Researcher: The target is an AMP-binding enzyme from Pseudomonadota, possibly just one domain of it.

Target sequence: MFISGGENVYPAEIEAVVAGIAGVKEAATVGVADERWGEVGHLFWVAHPGASVACRHSGSSSRNLARYKTPKHFSRIDALPRNGAGKVLKIFLREMAATETVSE

Starting minibinder: QSYKEKFKKIFDKNFPDYNENDEDYKEIKEVVELVKEIFDEFPGNKELEKKLLELFKVFAESKNKSNAKTLKTILRRIRRRYRRRNQ

Here is the predicted structure of the unmutated complex.
């Protein structure tokens, strides 16, 4: 859970919506610092082999998520980093997000 | 306690059977070398030292060698960022 604009945002809700998008194999969301909202979602997603769908395009559709829940940042990666128990290592994702958002 | 001692403690705890000539440890060797290069390039940077130690600890404790590719990507981006700060 992270807080965006004073509202609770639950990564699992976002991830469930995104997992239903054709071409998305799996996804994980982390909260990242934002000057305007306090925190915003950064979504990392893995495509099925051969898929061409841009998750940012599909994930920005507001039909299934309220605006404040919709991630502001999207990154495609080859695989989610996981430990031996299968848990996603979100600290690695937060570090990747920090280096990507600084480039602008 | 120095960052080298802390790093060695994490390494020895998690890779007691490490063999640098074993193909199964190639990715781990590459991670360790990159971490050492960054430590050597930015000596005395306590913020960076803490970050590198934490990332390596998470990697080592994950018991998942495939995370090495992701960690190497993160480490290269961190190094690039700190190089820009020092120009």
């Amino acid at each position: 859970m992270f807080i965006s604009g004073g509202e609770n945002v639950y990564p699992a809700e976002i991830e469930a919506v995104v997992a239903g998008i054709a071409g998305v194999k799996e996804a994980a969301t982390v909260g990242v610092a934002d000057e305007r909202w306090g925190e915003v979602g950064h979504l990392f997603w893995v495509a099925h082999p051969g898929a061409s769908v841009a998750c940012r395009h599909s994930g920005s559709s507001s039909r299934n998520l309220a605006r404040y829940k919709t991630p502001k940042h999207f990154s495609r990666i080859d695989a989610l980093p996981r430990n031996g128990a299968g848990k996603v290592l979100k600290i690695f994702l937060r570090e990747m997000a920090a280096t990507e958002t600084v480039s602008e | 306690q120095s960052y080298k001692e802390k790093f060695k403690k994490i390494f020895d705890k998690n890779f007691p059977d490490y063999n640098e000539n074993d193909e199964d440890y190639k990715e781990i060797k590459e991670v360790v070398e990159l971490v050492k290069e960054i430590f050597d390039e930015f000596p005395g940077n306590k913020e960076l030292e803490k970050k590198l130690l934490e990332l390596f600890k998470v990697f080592a404790e994950s018991k998942n060698k495939s995370n090495a590719k992701t960690l190497k990507t993160i480490l290269r981006r961190i190094r690039r960022r700190y190089r820009r700060r020092n120009q």

Modeller: Every structure and binding outcome here is a computer prediction, with nothing measured.

Researcher: The first candidate swaps the binder's arginine 77 to histidine. Arg77, on helix 4, rests against the target's Thr99 and forms a salt bridge with its Glu100. Does predicted affinity rise or fall?

Modeller: Neither; it is about the same. His77 still touches Thr99 but gives up the salt bridge, while the binder's Arg81 gains one with the target's Glu95, perhaps compensating. The starting design remains the incumbent.

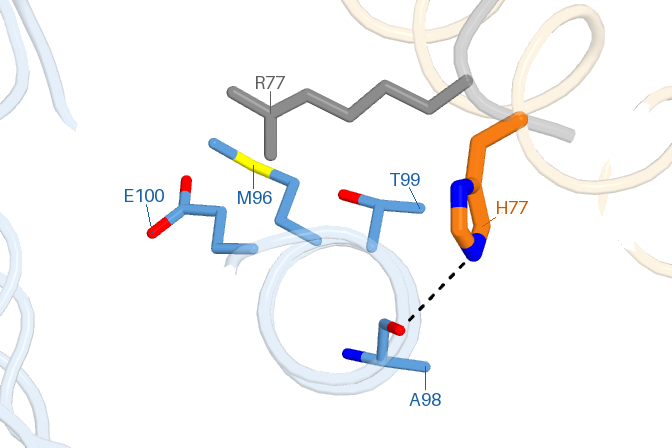
Arginine 77 to histidine near the target's Met96, Thr99 and Glu100, with the old side chain gray, the new one orange and target residues blue. Dashes in these pictures mark polar contacts in a single prediction; only those that persist from model to model count as bonds in the text.

Researcher: Arg81, also on helix 4, only grazes the target's Glu95, Ala98 and Thr99. True or false: arginine 81 to tyrosine would cost some binding.

Modeller: False; predicted binding is retained. Tyr81 finds no lasting contact, so little seems lost or gained. The incumbent stays.

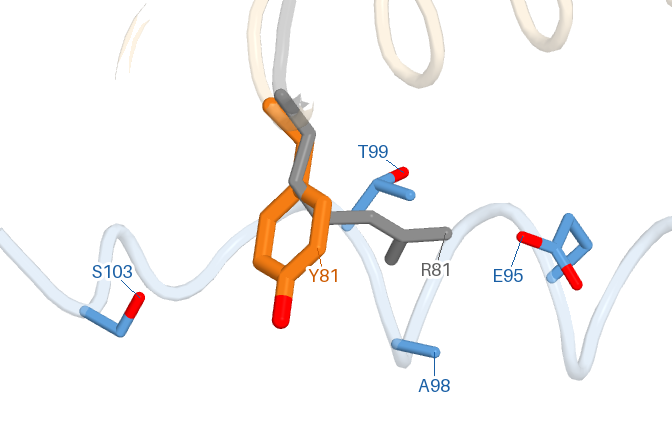
Arginine 81 to tyrosine, with the target's Glu95, Ala98, Thr99 and Ser103.

Researcher: Are valine 58 to aspartate and arginine 77 to tryptophan likely to be harmful together? Val58, on helix 3, nestles against the target's Leu89, Ile91 and Phe92, and Arg77 meets Thr99 and Glu100.

Modeller: Yes, predicted binding falls sharply, and the pair is dropped. No reliable bound arrangement emerges. Burying a charge against three hydrophobic residues is a plausible cause, though the bulky tryptophan may contribute.

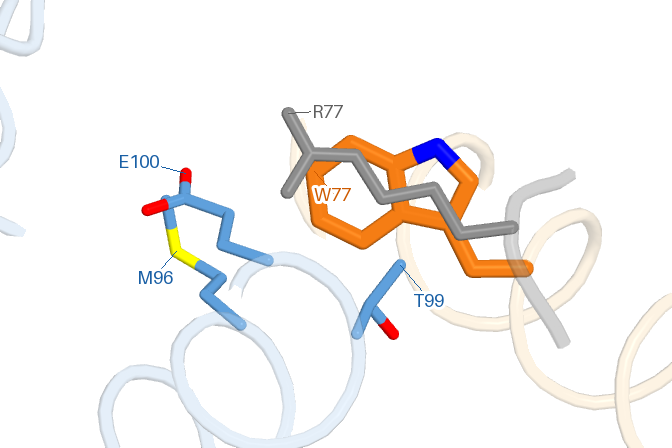
Arginine 77 to tryptophan, with the target's Met96, Thr99 and Glu100.

Researcher: Now take asparagine 64 to glutamine with isoleucine 78 to tyrosine. Asn64, in the loop between helices 3 and 4, hydrogen-bonds to the backbone of the target's Arg82. Ile78, on helix 4, just brushes the target's Glu95. Is affinity gained or lost?

Modeller: It is predicted to gain, making this the new incumbent. Gln64 now lies against the target's Asn83 and Gly84, while Tyr78 hydrogen-bonds to Glu95 and leans on Thr99. The binder's Arg77 trades its salt bridge for a hydrogen bond to the backbone of the target's Met96. Longer reach may help at both swapped sites, but their shares can't be separated.

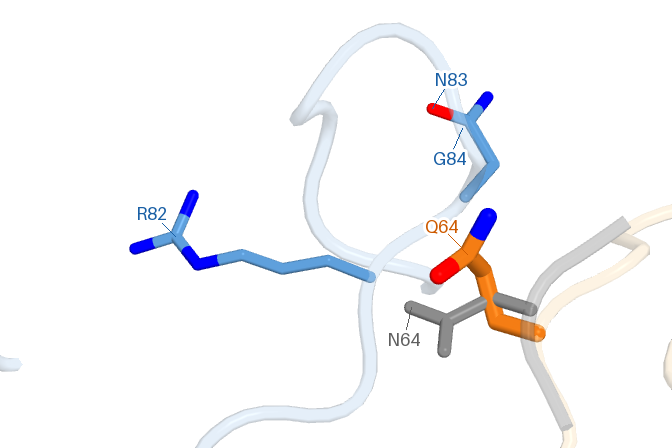
Asparagine 64 to glutamine, with the target's Arg82, Asn83 and Gly84.

Researcher: Lys69, on helix 4, forms a salt bridge with the target's Asp78. True or false: lysine 69 to asparagine would weaken binding.

Modeller: False; the prediction hardly moves. Asn69 keeps no regular contact, suggesting the bridge is worth little, as is common for charge pairs exposed to water. The incumbent keeps its lysine.

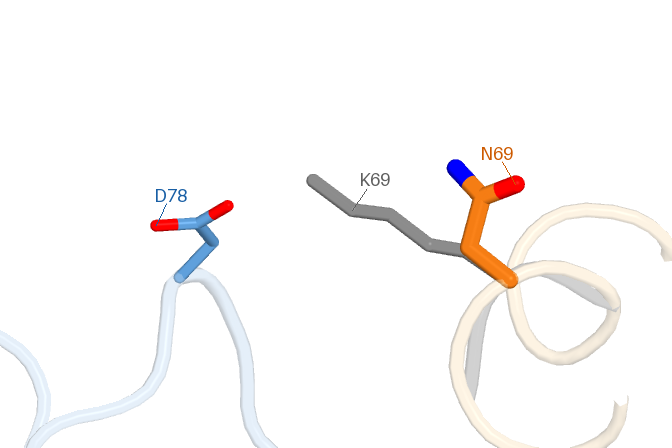
Lysine 69 to asparagine, with the target's Asp78.

Researcher: Is valine 58 to isoleucine, plus phenylalanine 59 to leucine, likely to hurt? Val58 contacts the target's Leu89, Ile91 and Phe92, while its neighbour Phe59 only skims Phe92.

Modeller: Yes, predicted binding weakens, so neither is kept. Ile58 holds Ile91 and Phe92 but loses Leu89, and Leu59 still only skims Phe92. The binder's Glu54 also comes off Ile91. The patch may fit valine too closely for an extra carbon, or Phe59 may support the binder's own packing.

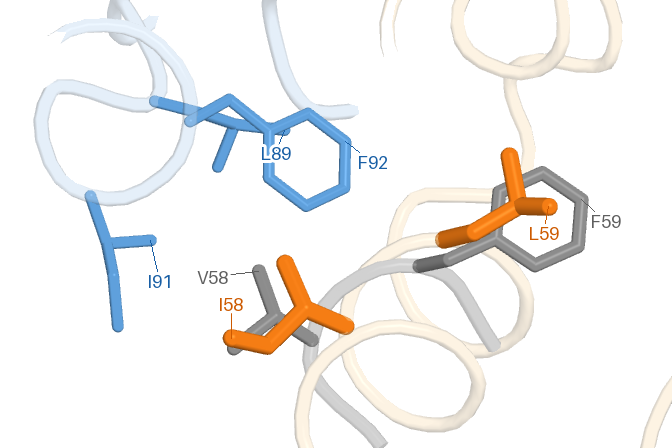
Valine 58 to isoleucine and phenylalanine 59 to leucine, with the target's Leu89, Ile91 and Phe92.

Researcher: What does isoleucine 10 to threonine, with arginine 81 to lysine, do to affinity? Ile10, on helix 1, has no regular target contact. In the incumbent, Arg81 touches the target's Thr99 and hydrogen-bonds to the Ala98 backbone.

Modeller: Predicted affinity increases, and both swaps enter the incumbent. Thr10 stays off the interface. Lys81 moves onto the target's Val102, as does the binder's Arg80. The hydrocarbon stems of these side chains could suit a valine, but an indirect effect of Thr10 can't be excluded.

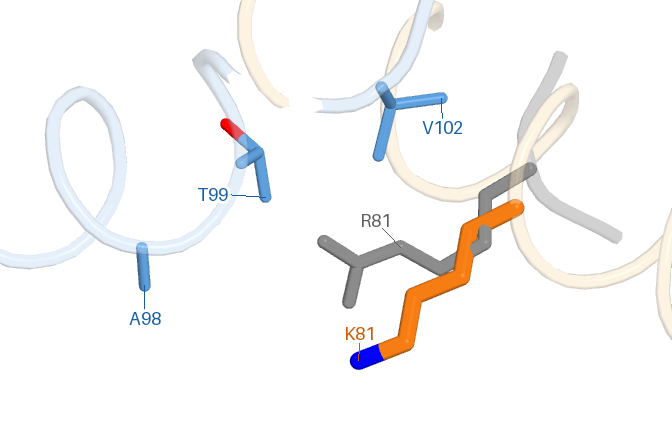
Arginine 81 to lysine, with the target's Ala98, Thr99 and Val102.

Researcher: Arg80, on helix 4, lies along the target's Val102, Ser103 and Glu104, hydrogen-bonding to the Ser103 backbone. True or false: arginine 80 to methionine would sacrifice some binding.

Modeller: False; modelled binding holds about level, and the incumbent stands. Met80 makes only glancing contact with those residues. They form the end of the target chain, which may be too mobile to reward a close hold.

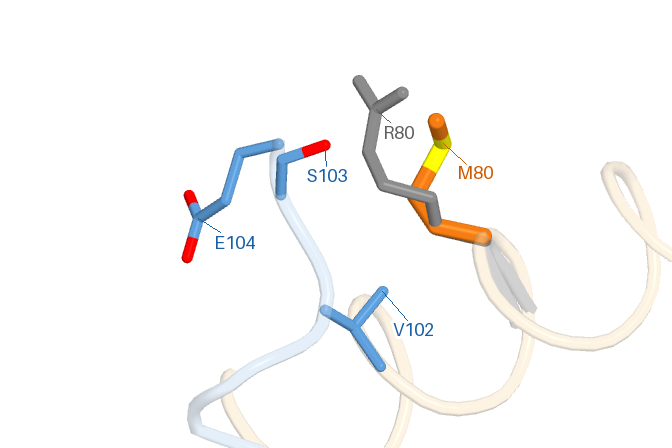
Arginine 80 to methionine, with the target's Val102, Ser103 and Glu104.

Researcher: Would leucine 55 to phenylalanine with valine 58 to alanine be harmful? On helix 3, Leu55 sits against the target's Ile91, Phe92 and Glu95, and Val58 against Leu89, Ile91 and Phe92.

Modeller: Yes, the predicted loss is large, and both are discarded. The binder has no dependable placement on the target. A ring at 55 may crowd the patch while alanine at 58 leaves a hollow, and either could be responsible.

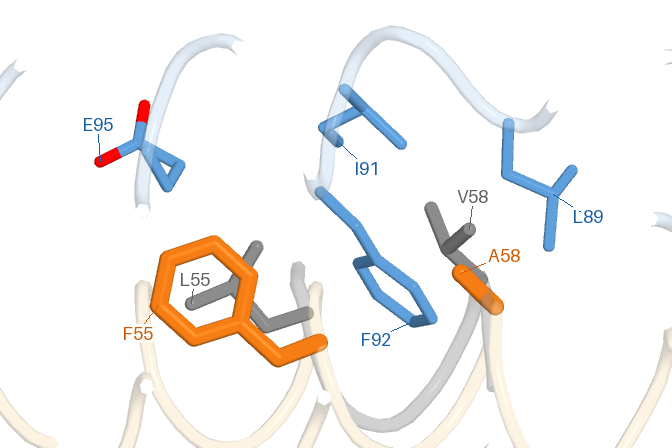
Leucine 55 to phenylalanine and valine 58 to alanine, with the target's Leu89, Ile91, Phe92 and Glu95.

Researcher: Consider isoleucine 74 to tyrosine with arginine 77 to tryptophan. Ile74, on helix 4, contacts the target's Phe92, Glu95 and Met96. Arg77 touches Thr99 and hydrogen-bonds to the Met96 backbone. Does this gain or lose against the incumbent?

Modeller: It loses a great deal of predicted affinity and is set aside. The binder shifts on the target. Tyr74 leaves Phe92 for Met96, Thr99 and Glu100, making backbone hydrogen bonds, and Trp77 rests on Glu100. The binder's Lys51 loses its salt bridge to the target's Glu95. The two large rings probably don't fit the original arrangement, and the new contacts seem a poor replacement.

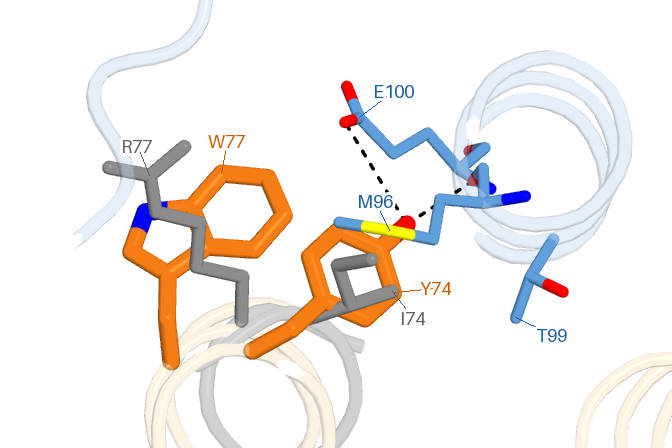
Isoleucine 74 to tyrosine and arginine 77 to tryptophan near the target's Met96, Thr99 and Glu100, with the old binder laid onto the new pose.

Researcher: On helix 4, Leu71 has only slight contact with the target's Phe92, and Lys81 rests on Val102. True or false: leucine 71 to glutamate with lysine 81 to glutamine would cost binding.

Modeller: True, predicted binding drops, and the incumbent stays. Glu71 remains marginal to Phe92, and Gln81 only brushes Ala98, Thr99 and Val102. The binder's Glu54 slips off the target's Ile91, and its Leu55 off Glu95. A charge at 71 might disturb how helices 3 and 4 pack, though the looser contact at 81 could also matter.

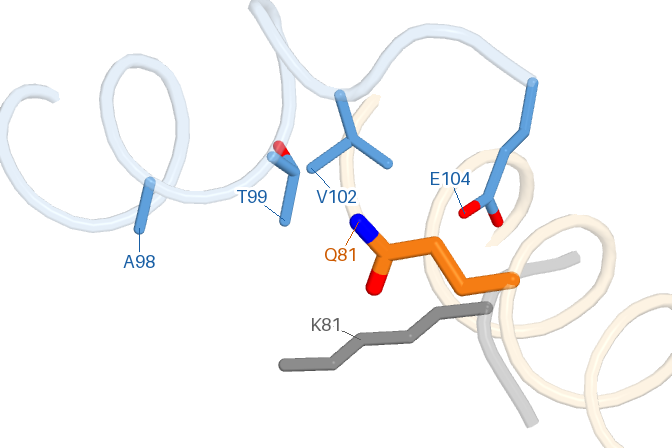
Lysine 81 to glutamine, with the target's Ala98, Thr99, Val102 and Glu104.

Researcher: Is lysine 51 to isoleucine, together with glutamine 64 to tyrosine, likely to do harm? Lys51, on helix 3, lies against the target's Glu95 and forms a salt bridge with it. Gln64 touches the target's Asn83 and Gly84.

Modeller: Yes, modelled binding is much weaker, so neither carries forward. Ile51 loses touch with the target, while Tyr64 keeps both of glutamine's partners. That points toward the lost charge pairing, without clearing the tyrosine.

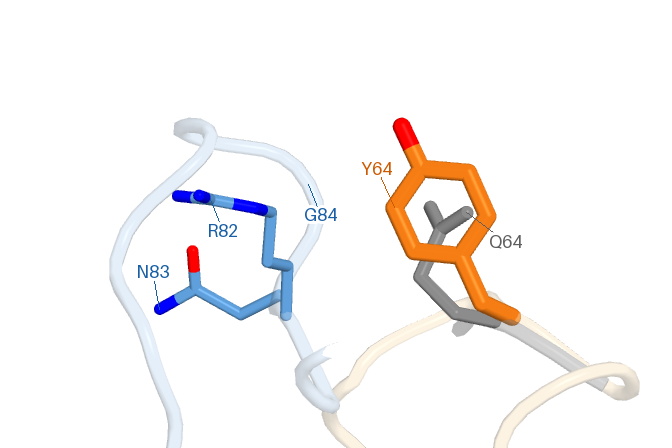
Glutamine 64 to tyrosine, with the target's Arg82, Asn83 and Gly84.

Researcher: Lysine 69 to asparagine comes up again on the current incumbent, where Lys69 still pairs with the target's Asp78. Does affinity go up or down?

Modeller: Neither; predicted affinity is roughly conserved, and Lys69 stays. The bridge disappears, and the binder's Thr70 picks up the target's Pro81. In both backgrounds, this salt bridge looks dispensable.

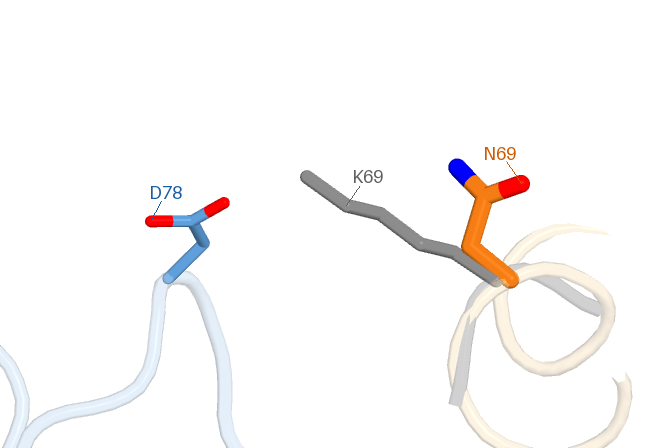
Lysine 69 to asparagine in the current incumbent, with the target's Asp78.

Researcher: Gln64 meets the target's Asn83 and Gly84, and Ile74 meets Phe92, Glu95 and Met96. True or false: glutamine 64 to asparagine with isoleucine 74 to valine would give up some binding.

Modeller: True, binding is predicted to decline, and the incumbent is unchanged. Asn64 returns to its hydrogen bond with the target's Arg82 backbone. Val74 keeps Glu95 and Met96 but no longer reaches Phe92. Each side chain is one carbon shorter, and either could loosen the fit.

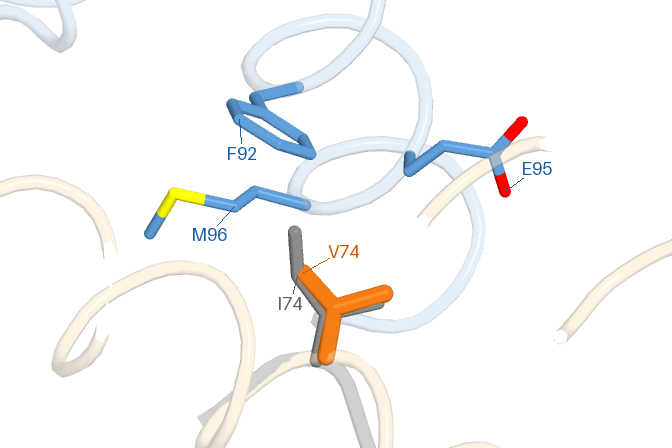
Isoleucine 74 to valine, with the target's Phe92, Glu95 and Met96.

Researcher: Is serine 62 to isoleucine likely to be harmful? Ser62, on helix 3, touches the target's Asn83 and makes a backbone-to-backbone hydrogen bond with Gly84.

Modeller: Yes, predicted binding is weaker, so serine stays. Ile62 touches Asn83 and Leu89, but the backbone bond is gone. The binder's Val58 also loses Leu89, and its Gln64 loses Asn83. A bulky, branched side chain probably keeps the two backbones from approaching closely.

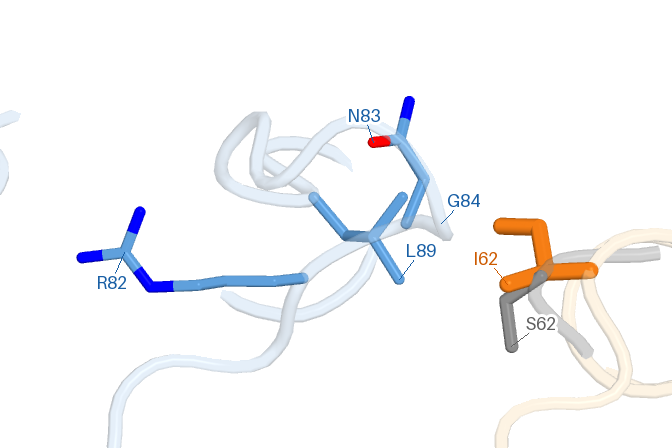
Serine 62 to isoleucine, with the target's Arg82, Asn83, Gly84 and Leu89.

Researcher: Thr70, on helix 4, contacts the target's Phe92 and Met96. Does threonine 70 to methionine gain or lose affinity?

Modeller: It gains in the prediction and becomes the incumbent. Met70 keeps both partners and adds the target's Ile77, Pro81 and Leu93. Its long, flexible, nonpolar side chain appears to fill a hydrophobic pocket that threonine only borders. With a single swap, the credit is clear.

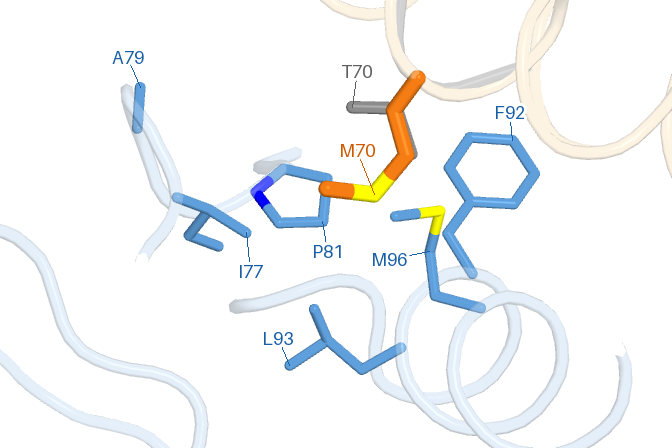
Threonine 70 to methionine, with the target's Ile77, Ala79, Pro81, Phe92, Leu93 and Met96.

Researcher: Leu55 sits against the target's Ile91, Phe92 and Glu95, and Phe59 grazes Phe92. True or false: leucine 55 to isoleucine with phenylalanine 59 to asparagine would cost binding.

Modeller: True, predicted binding drops steeply, and both are rejected. Ile55 keeps only Glu95, while Asn59 moves against Phe92. Isoleucine's different branching may spoil the hydrophobic fit, and a polar amide is probably a poor substitute for the ring at 59.

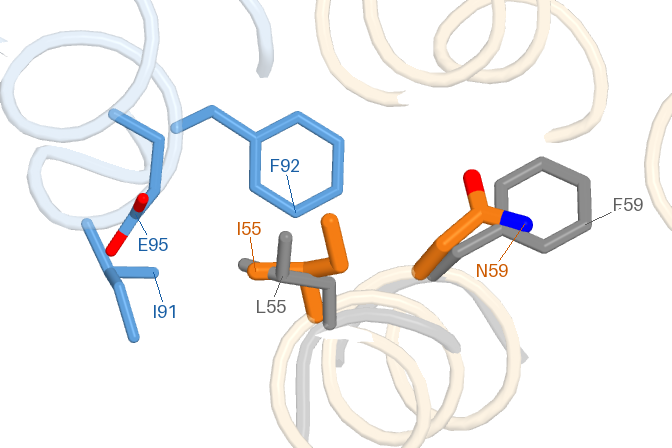
Leucine 55 to isoleucine and phenylalanine 59 to asparagine, with the target's Ile91, Phe92 and Glu95.

Researcher: Which design comes out best overall?

Modeller: The incumbent carrying isoleucine 10 to threonine, asparagine 64 to glutamine, threonine 70 to methionine, isoleucine 78 to tyrosine and arginine 81 to lysine. It is predicted to bind far better than the start, with a confidently modelled interface.

Final sequence: QSYKEKFKKTFDKNFPDYNENDEDYKEIKEVVELVKEIFDEFPGNKELEKKLLELFKVFAESKQKSNAKMLKTILRRYRRKYRRRNQ

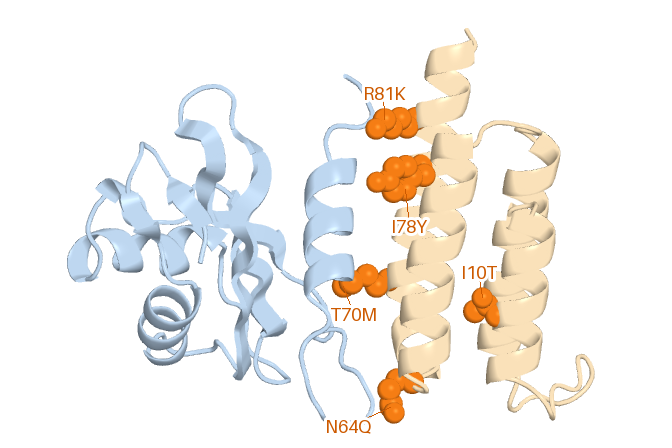
The whole final complex, with the target pale blue, the binder pale orange and the side chains that differ from the start as orange spheres.

Researcher: What does this target want from a binder?

Modeller: The predictions favor closely fitted nonpolar side chains around the target's Phe92. The binder's Leu55 and Val58 cover the Ile91 side, Ile74 spans Phe92 and Met96, and Met70 reaches the pocket lined by Ile77, Pro81 and Leu93.

Around that core, they favor a small residue at binder position 62, leaving its backbone free to bond with the target's Gly84, and a positive charge at 51 and a hydrogen-bonding tyrosine at 78, both facing the target's Glu95. Gln64 and Lys81 also belong to improved designs. Apart from position 62, that advice rests on paired swaps and is less certain. The binder's salt bridges to the target's Asp78 and Glu100, and its hold on the target's tail through Arg80, appear optional.

The predictions argue against bulk at binder position 62. More tentatively, they also disfavor reshaping 55, 58 or 74, placing a negative charge at 58 or 71, putting tryptophan at 77, or replacing Phe59, however little it touches the target.